Scientist: What surface of the target does this binder cover?

Colleague: A mostly helical face of the type I restriction enzyme EcoKI subunit R from Clostridium, where charged side chains flank a hydrophobic patch. Nothing here is measured: the structures and outcomes are all computed predictions.

Scientist: The target sequence is: MFSDIISVISERDKYLASLIESIDKMLLVDSFTVILKSRAIGERVVKNIILIEGITGTDEMNQKDKINLLERQDFFRDDVYRSFHTLRVFGNRAIHDELEGVFETSLMVCRVLYRVLSWYVIVYVCCDFVPSSYIEPDIIGRIAESEKRVSDAVNLVLGKAYV

The starting nanobody is: EVQLLESGGGLVQPGGSLRLSCAASGRTSRLLFMGWFRQAPGKGREFVATIYIDVGDTYYGDSVKGRFTISRDNSKNTAYLQMNSLRAEDTAVYYCAAQNDDDDDPEDPSSYAYWGQGTQVTVSS

Structure prediction before any mutation:
């Protein structure tokens, strides 16, 4: 899901790469953790940008203030700015158990995360990086097939005792 | 920097349907969520529905849940409110609203920076 991103980032920031790798492993296991880790990844990316750009005076800022600071300094494309706030907001909602349809939400959060990470890699890590456009369809298709396989396996184990 | 224009209001019989539209123009690519509020005569603004732009998650006020559906056309920067099974108490001015940076509570009108002029919906008894 993020293998192209991970391979590029791992040479510069192994901790960030490990966070991203854990998202792929957790996608079909724990949707709340996927959303929470996606916010944590957004926070680390913003922290890295602030450090790279030499911006000071941010130690007391929350994530919302940091995102808005970088936007005021014209670091973000509008869709990237929105995407950082999406990661922040949905991470907060997951902490407070305010989400409905958590699995479907986690799929869309991963798409948003890929947009952020692709932008981050191009701007700060590797300007020759070419994002994969097929990840969104492959994510949806793989998840639908895995859900079907899990459902089929559960039905076989339970012997259709339940209707 | 963002302008919202509602359309689709009108007079409808109880049990009928209407579809409201909210066209957004200006710097719309930063919008985090769009929503609908309504105001009946002598009352405050009531939350109707909201949709998050990136993830598509939707939220509804209790009085409209199951009857109203919010959706969005990304290609036209337009949010829609499909209103079914309309009742006399749905009579109100319906306002489109949007926000780009703070989501404290999408049900709270103070969370929205941009507002349309409103469109009248009247459900005749």
């Amino acid at each position: 899901m993020f293998s192209d991103i991970i391979s590029v980032i791992s040479e510069r920031d192994k901790y960030l790469a490990s966070l991203i790798e854990s998202i792929d492993k957790m996608l079909l296991v724990d949707s709340f953790t996927v959303i929470l880790k996606s916010r944590a990844i957004g926070e680390r990316v913003v922290k890295n940008i602030i450090l790279i750009e030499g911006i000071t005076g941010t130690d007391e800022m929350n994530q919302k203030d940091k995102i808005n600071l970088l936007e005021r300094q014209d670091f973000f494309r509008d869709d990237v700015y929105r995407s950082f706030h999406t990661l922040r907001v949905f991470g907060n909602r997951a902490i407070h158990d305010e989400l409905e349809g958590v699995f479907e939400t986690s799929l869309m959060v991963c798409r948003v995360l890929y947009r952020v990470l692709s932008w981050y890699v191009i701007v700060y890590v590797c300007c020759d990086f070419v994002p994969s456009s097929y990840i969104e369809p492959d994510i949806i298709g793989r998840i639908a097939e895995s859900e079907k396989r899990v459902s089929d396996a559960v039905n076989l184990v339970l012997g259709k005792a339940y209707v | 920097e963002v302008q919202l224009l509602e359309s689709g209001g009108g007079l409808v019989q109880p049990g009928g349907s209407l579809r409201l539209s909210c066209a957004a123009s200006g710097r719309t690519s930063r919008l985090l969520f769009m929503g609908w509020f309504r105001q009946a005569p002598g009352k405050g603004r009531e939350f109707v529905a909201t949709i998050y732009i990136d993830v598509g998650d939707t939220y509804y006020g209790d009085s409209v849940k199951g009857r109203f559906t919010i959706s969005r056309d990304n290609s036209k920067n337009t949010a829609y409110l499909q209103m079914n099974s309309l009742r006399a108490e749905d009579t109100a001015v319906y306002y489109c609203a949007a926000q780009n940076d703070d989501d404290d509570d999408p049900e709270d009108p103070s969370s929205y920076a941009y507002w349309g002029q409103g469109t009248q919906v009247t459900v005749s008894s």

Numbering runs sequentially along each chain, without an antibody scheme. Each round is compared with the template, the best design so far. What happens with L31F in CDR1 plus Y52F, D54E and D57E in CDR2?

Colleague: It is a predicted loss. Binder Phe52 keeps target Phe90 but loses Val89 and, lacking a hydroxyl, the hydrogen bond to Arg93. Glu54 holds the salt bridges to target Arg82 and Arg115 but leaves Thr86 and Val112. Glu57 adds a hydrogen bond to the target's Glu100 backbone, while Phe31, like leucine, only grazes Arg82. The lost contacts may outweigh the new one.

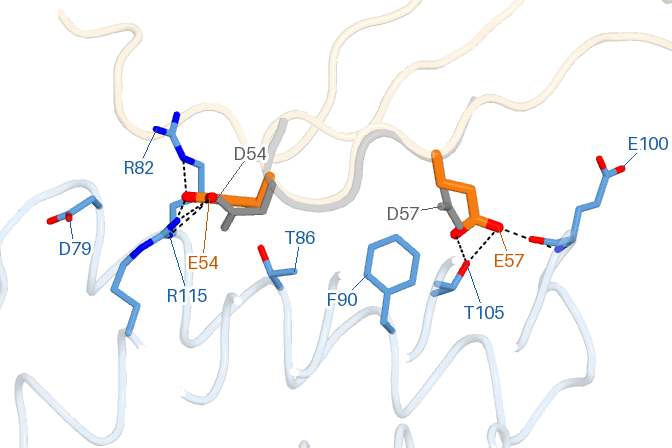
D54E and D57E near target Arg82, Phe90 and Arg115, with old side chains gray, new ones orange and target residues blue. Throughout, dashed lines are the polar contacts of just the one model drawn; the description keeps to bonds found in a majority of the models.

Scientist: What about Y52L with D54Y?

Colleague: Predicted binding is far weaker, and the model cannot place the binder reliably. Tyrosine lacks the charge that pairs binder Asp54 with two target arginines, and leucine removes the ring lying on target Val89 and Phe90. Either could matter.

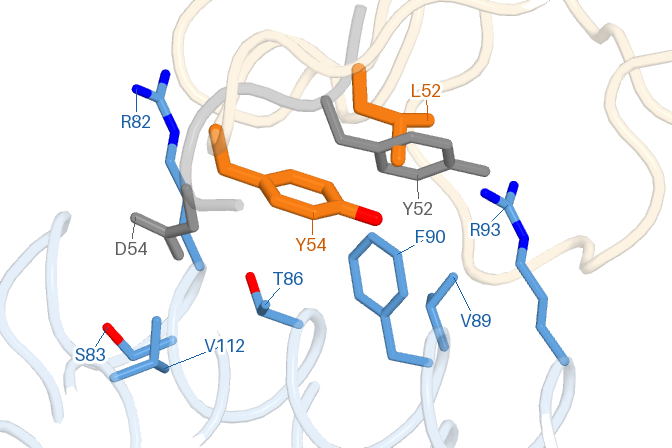
D54Y and Y52L beside target Arg82, Val89 and Phe90.

Scientist: And D54K with Y59R, both in CDR2?

Colleague: A large predicted loss, with no dependable docking. Lys54 would face target Arg82 and Arg115, and Arg59 replaces a tyrosine resting on target Arg93. Repulsion between positive charges is a plausible cause.

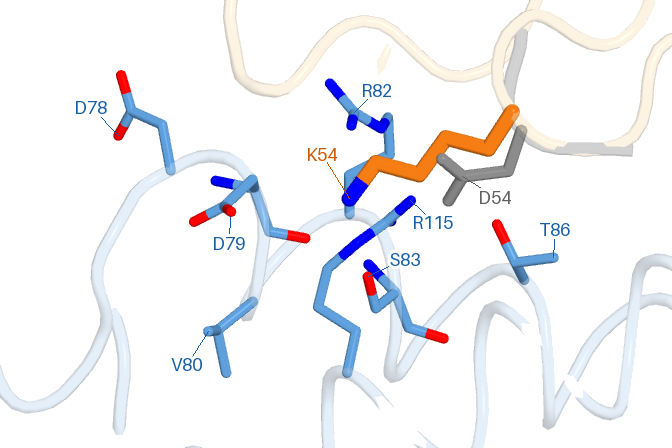
D54K laid onto the earlier design's pose, near target Arg82 and Arg115.

Scientist: How does R27P in CDR1 fare with D101Q in CDR3?

Colleague: It is expected to reduce affinity sharply. Binder Arg27's salt bridges to target Glu71 and Asp78 disappear, as does Asp101's backbone hydrogen bond to target Arg88. Neither replacement makes a lasting contact, and binder Leu32 slips off target Thr86.

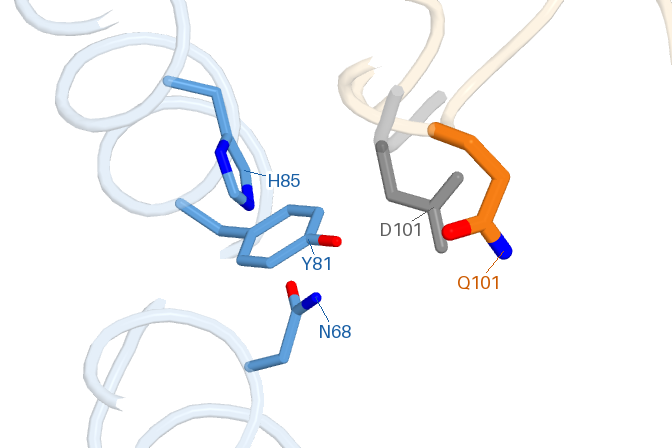
D101Q near target Asn68, Tyr81 and His85.

Scientist: Suppose we make R27M, S29D, R30M and Y52A?

Colleague: That is computed to be highly unfavorable, and the binder's position becomes uncertain. The methionines remove both CDR1 charges paired with target Glu71, Asp29 brings an acid beside target Asp78, and Ala52 gives up the aromatic ring. Charge mismatch may contribute.

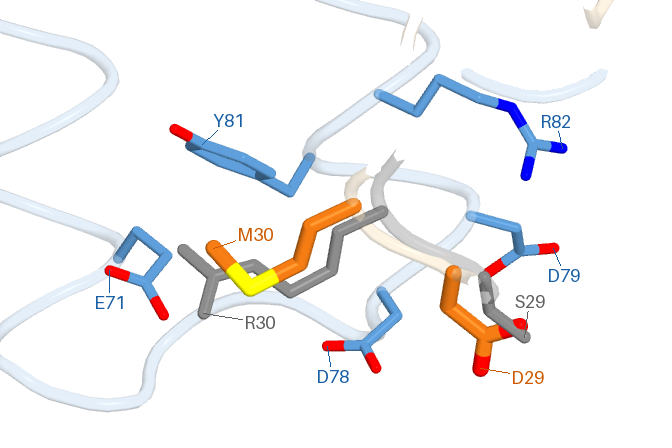
R30M and S29D laid onto the earlier design's pose, near target Glu71 and Asp78.

Scientist: What of R30P, L32A, Y59Q and D102G?

Colleague: Far inferior by the score, with no trustworthy complex. All three loops lose side chains that touch the template's partner: binder Arg30 on target Glu71, Asp78 and Tyr81, Leu32 on His85 and Thr86, Tyr59 on Arg93, and Asp102 paired with Lys64. The effects cannot be separated.

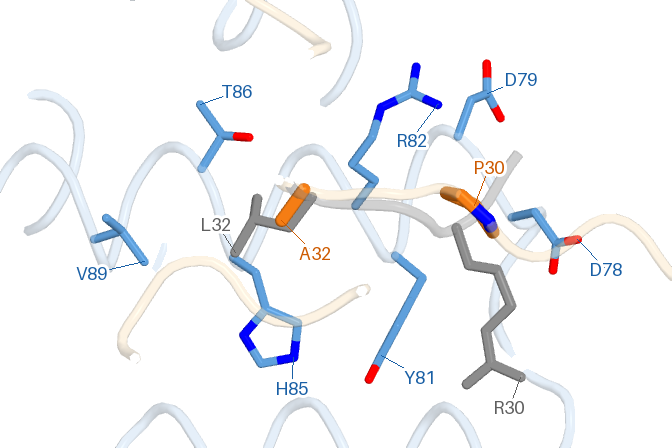
R30P and L32A laid onto the earlier design's pose, near target Asp78, Tyr81 and His85.

Scientist: And S29N, R30F, L32I and Y59H?

Colleague: Predicted binding is much weaker, and the placement is unresolved. Three swaps are fairly conservative, but phenylalanine cannot reproduce binder Arg30's salt bridge to target Glu71. That makes R30F a suspect, though an unproven one.

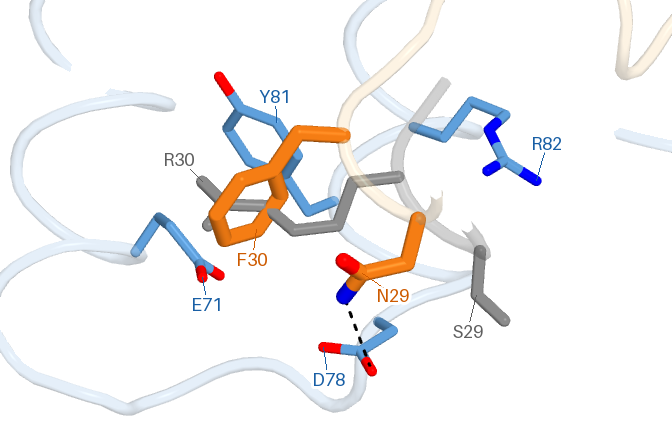
R30F and S29N beside target Glu71, Asp78 and Tyr81.

Scientist: What comes of R27K, S29Y, I53E and Y59W?

Colleague: A large predicted loss, with no clear binding mode. Lys27 keeps its charge, but tyrosine may crowd the spot where binder Ser29 meets target Asp78. In CDR2, Glu53 replaces an isoleucine lying against target Arg82, and Trp59 brings a bulkier ring to Arg93.

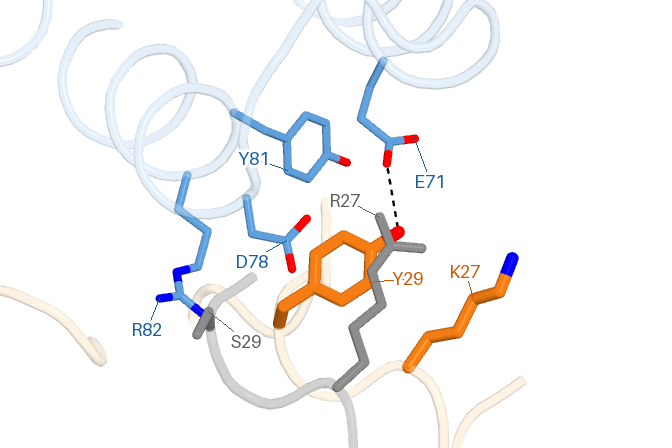
S29Y and R27K near target Glu71, Asp78 and Arg82.

Scientist: How about L31I with D101P?

Colleague: This is expected to enhance affinity, and it becomes the template. Binder Pro101 trades the backbone hydrogen bond to target Arg88 for packing against Tyr81 and His85. Proline's nonpolar ring suits aromatic neighbors and may steady CDR3. Ile31 still only brushes Arg82, so the contacts point toward the proline without isolating it.

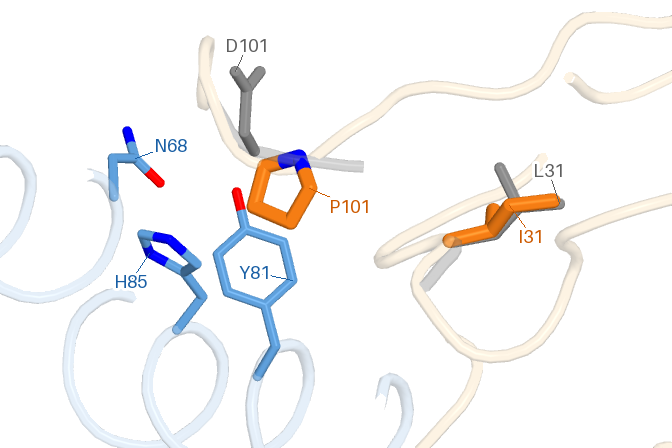
D101P and L31I, with target Asn68, Tyr81 and His85.

Scientist: What do Y52N and D54S do?

Colleague: They are computed to be strongly unfavorable, leaving no credible docking. Small polar residues probably replace neither binder Tyr52's cover over target Val89 and Phe90 nor Asp54's charge between the arginines.

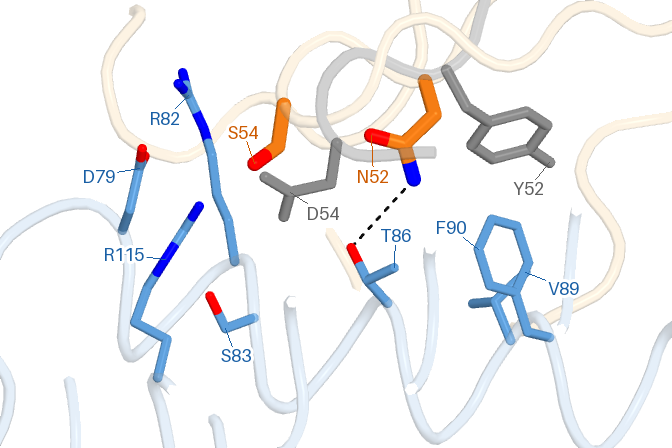
D54S and Y52N near target Arg82, Phe90 and Arg115.

Scientist: And D54E with D57S?

Colleague: A predicted gain, and both edits enter the template. Binder Glu54 keeps both salt bridges and the hydrogen bond to target Thr86, and adds packing on Ser83 and Thr86 and a hydrogen bond to Ser83. Ser57 lets go of target Thr105 but stays on Phe90. Binder Ile31 also gains a backbone hydrogen bond to Arg82, and Asp104 reaches Val89. D54E was part of the first round's predicted loss, so its longer reach seems useful only with suitable neighbors.

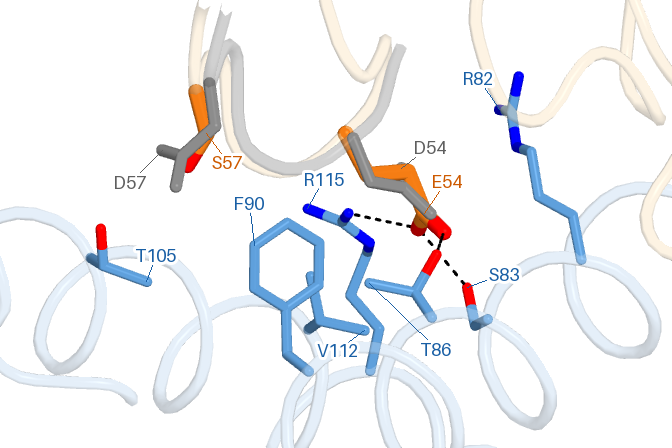
D54E and D57S with target Arg82, Ser83, Thr86, Phe90 and Arg115.

Scientist: What follows from I31W and P101S?

Colleague: Predicted binding is far weaker. Binder Ser101 still contacts target Tyr81 and His85, even adding a hydrogen bond to Tyr81. But Trp31 loses the backbone bond to target Arg82, and Glu54 leaves Ser83, although CDR1 picks up other contacts. Tryptophan's bulk or the loss of proline's rigidity might be responsible, as the contacts hardly explain so large a drop.

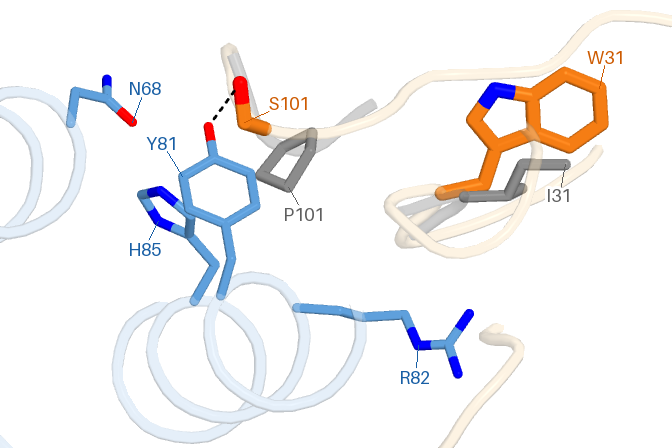
P101S and I31W beside target Tyr81, Arg82 and His85.

Scientist: Take R27K, L32E, E54I and S57G.

Colleague: The result is far inferior by the score, and cannot be docked with confidence. Isoleucine can form none of binder Glu54's salt bridges or side-chain hydrogen bonds, and Glu32 puts a charge where leucine meets target Thr86. Lys27 alters the partner of target Asp78, and Gly57 removes the side chain touching Phe90.

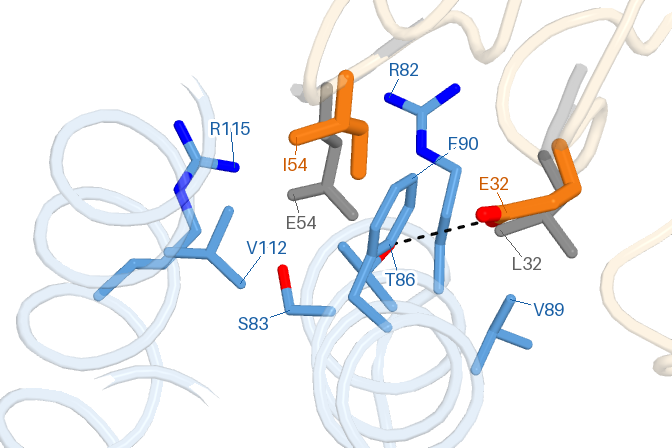
E54I and L32E near target Arg82, Thr86 and Arg115.

Scientist: What about Y52L with D104E in CDR3?

Colleague: It is expected to reduce affinity. Binder Glu104 keeps the salt bridge to target Arg88, and Leu52 stays on Phe90, but both leave Val89. Binder Phe33 moves onto that valine and Thr28 and Leu32 gain contacts, apparently without compensating. Since Y52L still docks here, D54Y looks the likelier problem in the second round, though the templates differ.

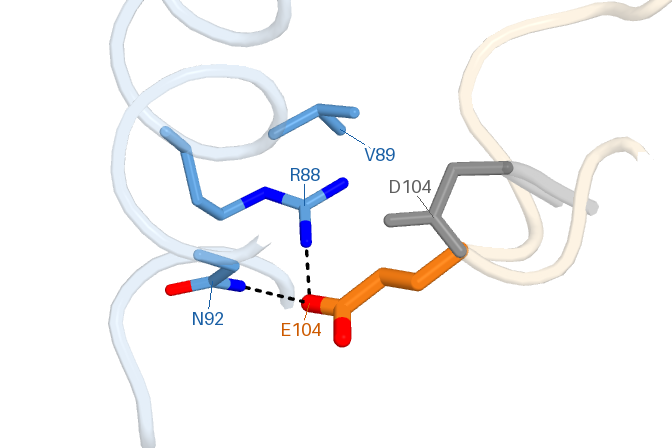
D104E with target Arg88, Val89 and Asn92.

Scientist: And Y52I with D102N?

Colleague: A large predicted loss. Binder Ile52 likewise holds target Phe90 but not Val89. Asn102 keeps the backbone hydrogen bond to target Lys64 and adds a bond to Asn68, yet Glu54 loses its salt bridge to Arg82 and Asp104 leaves Val89. Losing the tyrosine may unsettle the surrounding interface.

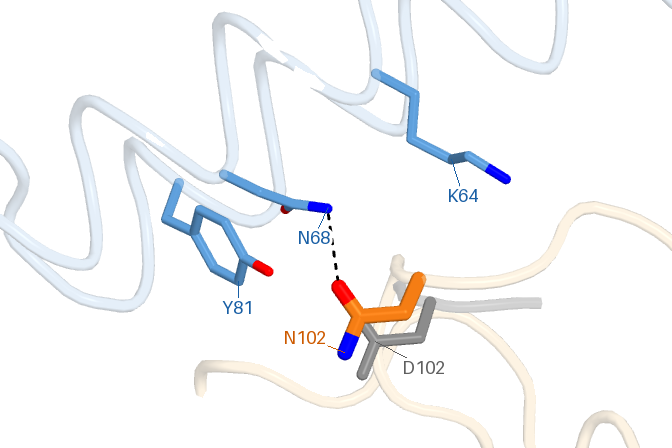
D102N beside target Lys64, Asn68 and Tyr81.

Scientist: How do S29G and F33A in CDR1 fare with P106I and S111G in CDR3?

Colleague: They are superior by the score and join the template. Binder Gly29 gives up packing on target Asp78 but keeps its backbone hydrogen bond to Arg82. Binder positions 33 and 111 make no stable contact before or after, and 106 only skims target Arg93. Elsewhere, binder Arg30 gains packing on target Glu71, Leu32 on His85 and Tyr59 on Glu100, while Ser57 leaves Phe90 and Asp104 leaves Val89. The loops may settle differently, but the contacts offer no clear cause.

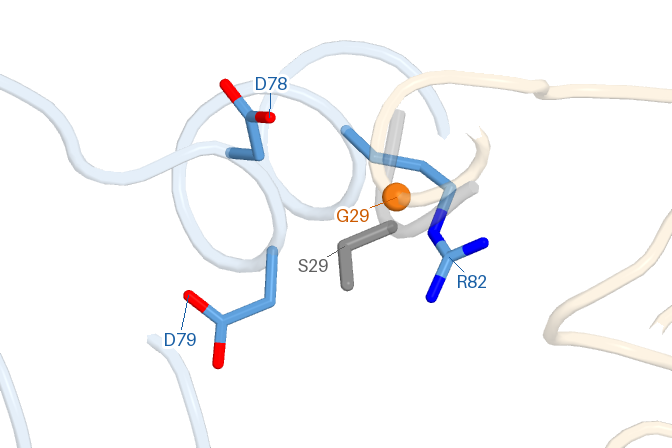
S29G near target Asp78, Asp79 and Arg82.

Scientist: Which design is best overall?

Colleague: That one, carrying S29G, L31I, F33A, D54E, D57S, D101P, P106I and S111G. Its predicted binding is far stronger than the starting design's, and its interface is modelled with confidence.

Its sequence is: EVQLLESGGGLVQPGGSLRLSCAASGRTGRILAMGWFRQAPGKGREFVATIYIEVGSTYYGDSVKGRFTISRDNSKNTAYLQMNSLRAEDTAVYYCAAQNPDDDDIEDPSGYAYWGQGTQVTVSS

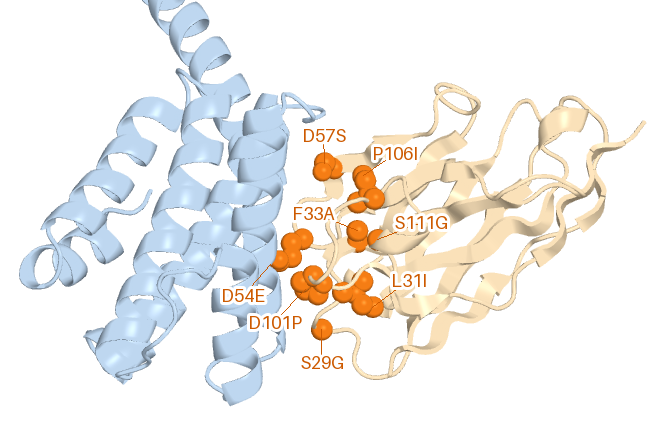
The final complex, with the target pale blue, the binder pale orange and side chains that differ from the start as orange spheres.

Scientist: So what does this target want from a binder?

Colleague: The predictions favor an acid at binder position 54, between target Arg82 and Arg115, with glutamate also reaching Ser83 in the right setting. They favor arginines at binder 27 and 30 for the acidic patch of target Glu71 and Asp78, and binder Asp104 opposite target Arg88.

For packing, they favor binder Tyr52 and Val55 over the hydrophobic patch around target Phe90, Tyr59 against Arg93, Leu32 against His85, and Pro101 against Tyr81 and His85. A small residue at binder 29 and isoleucine at 31 suit the backbone hydrogen bonds to target Arg82.

They argue against neutral or positive residues at binder 54, replacing Tyr52, stripping CDR1's arginines and putting large aromatics at 29 or 31. Every round combines edits, so these preferences remain inferences.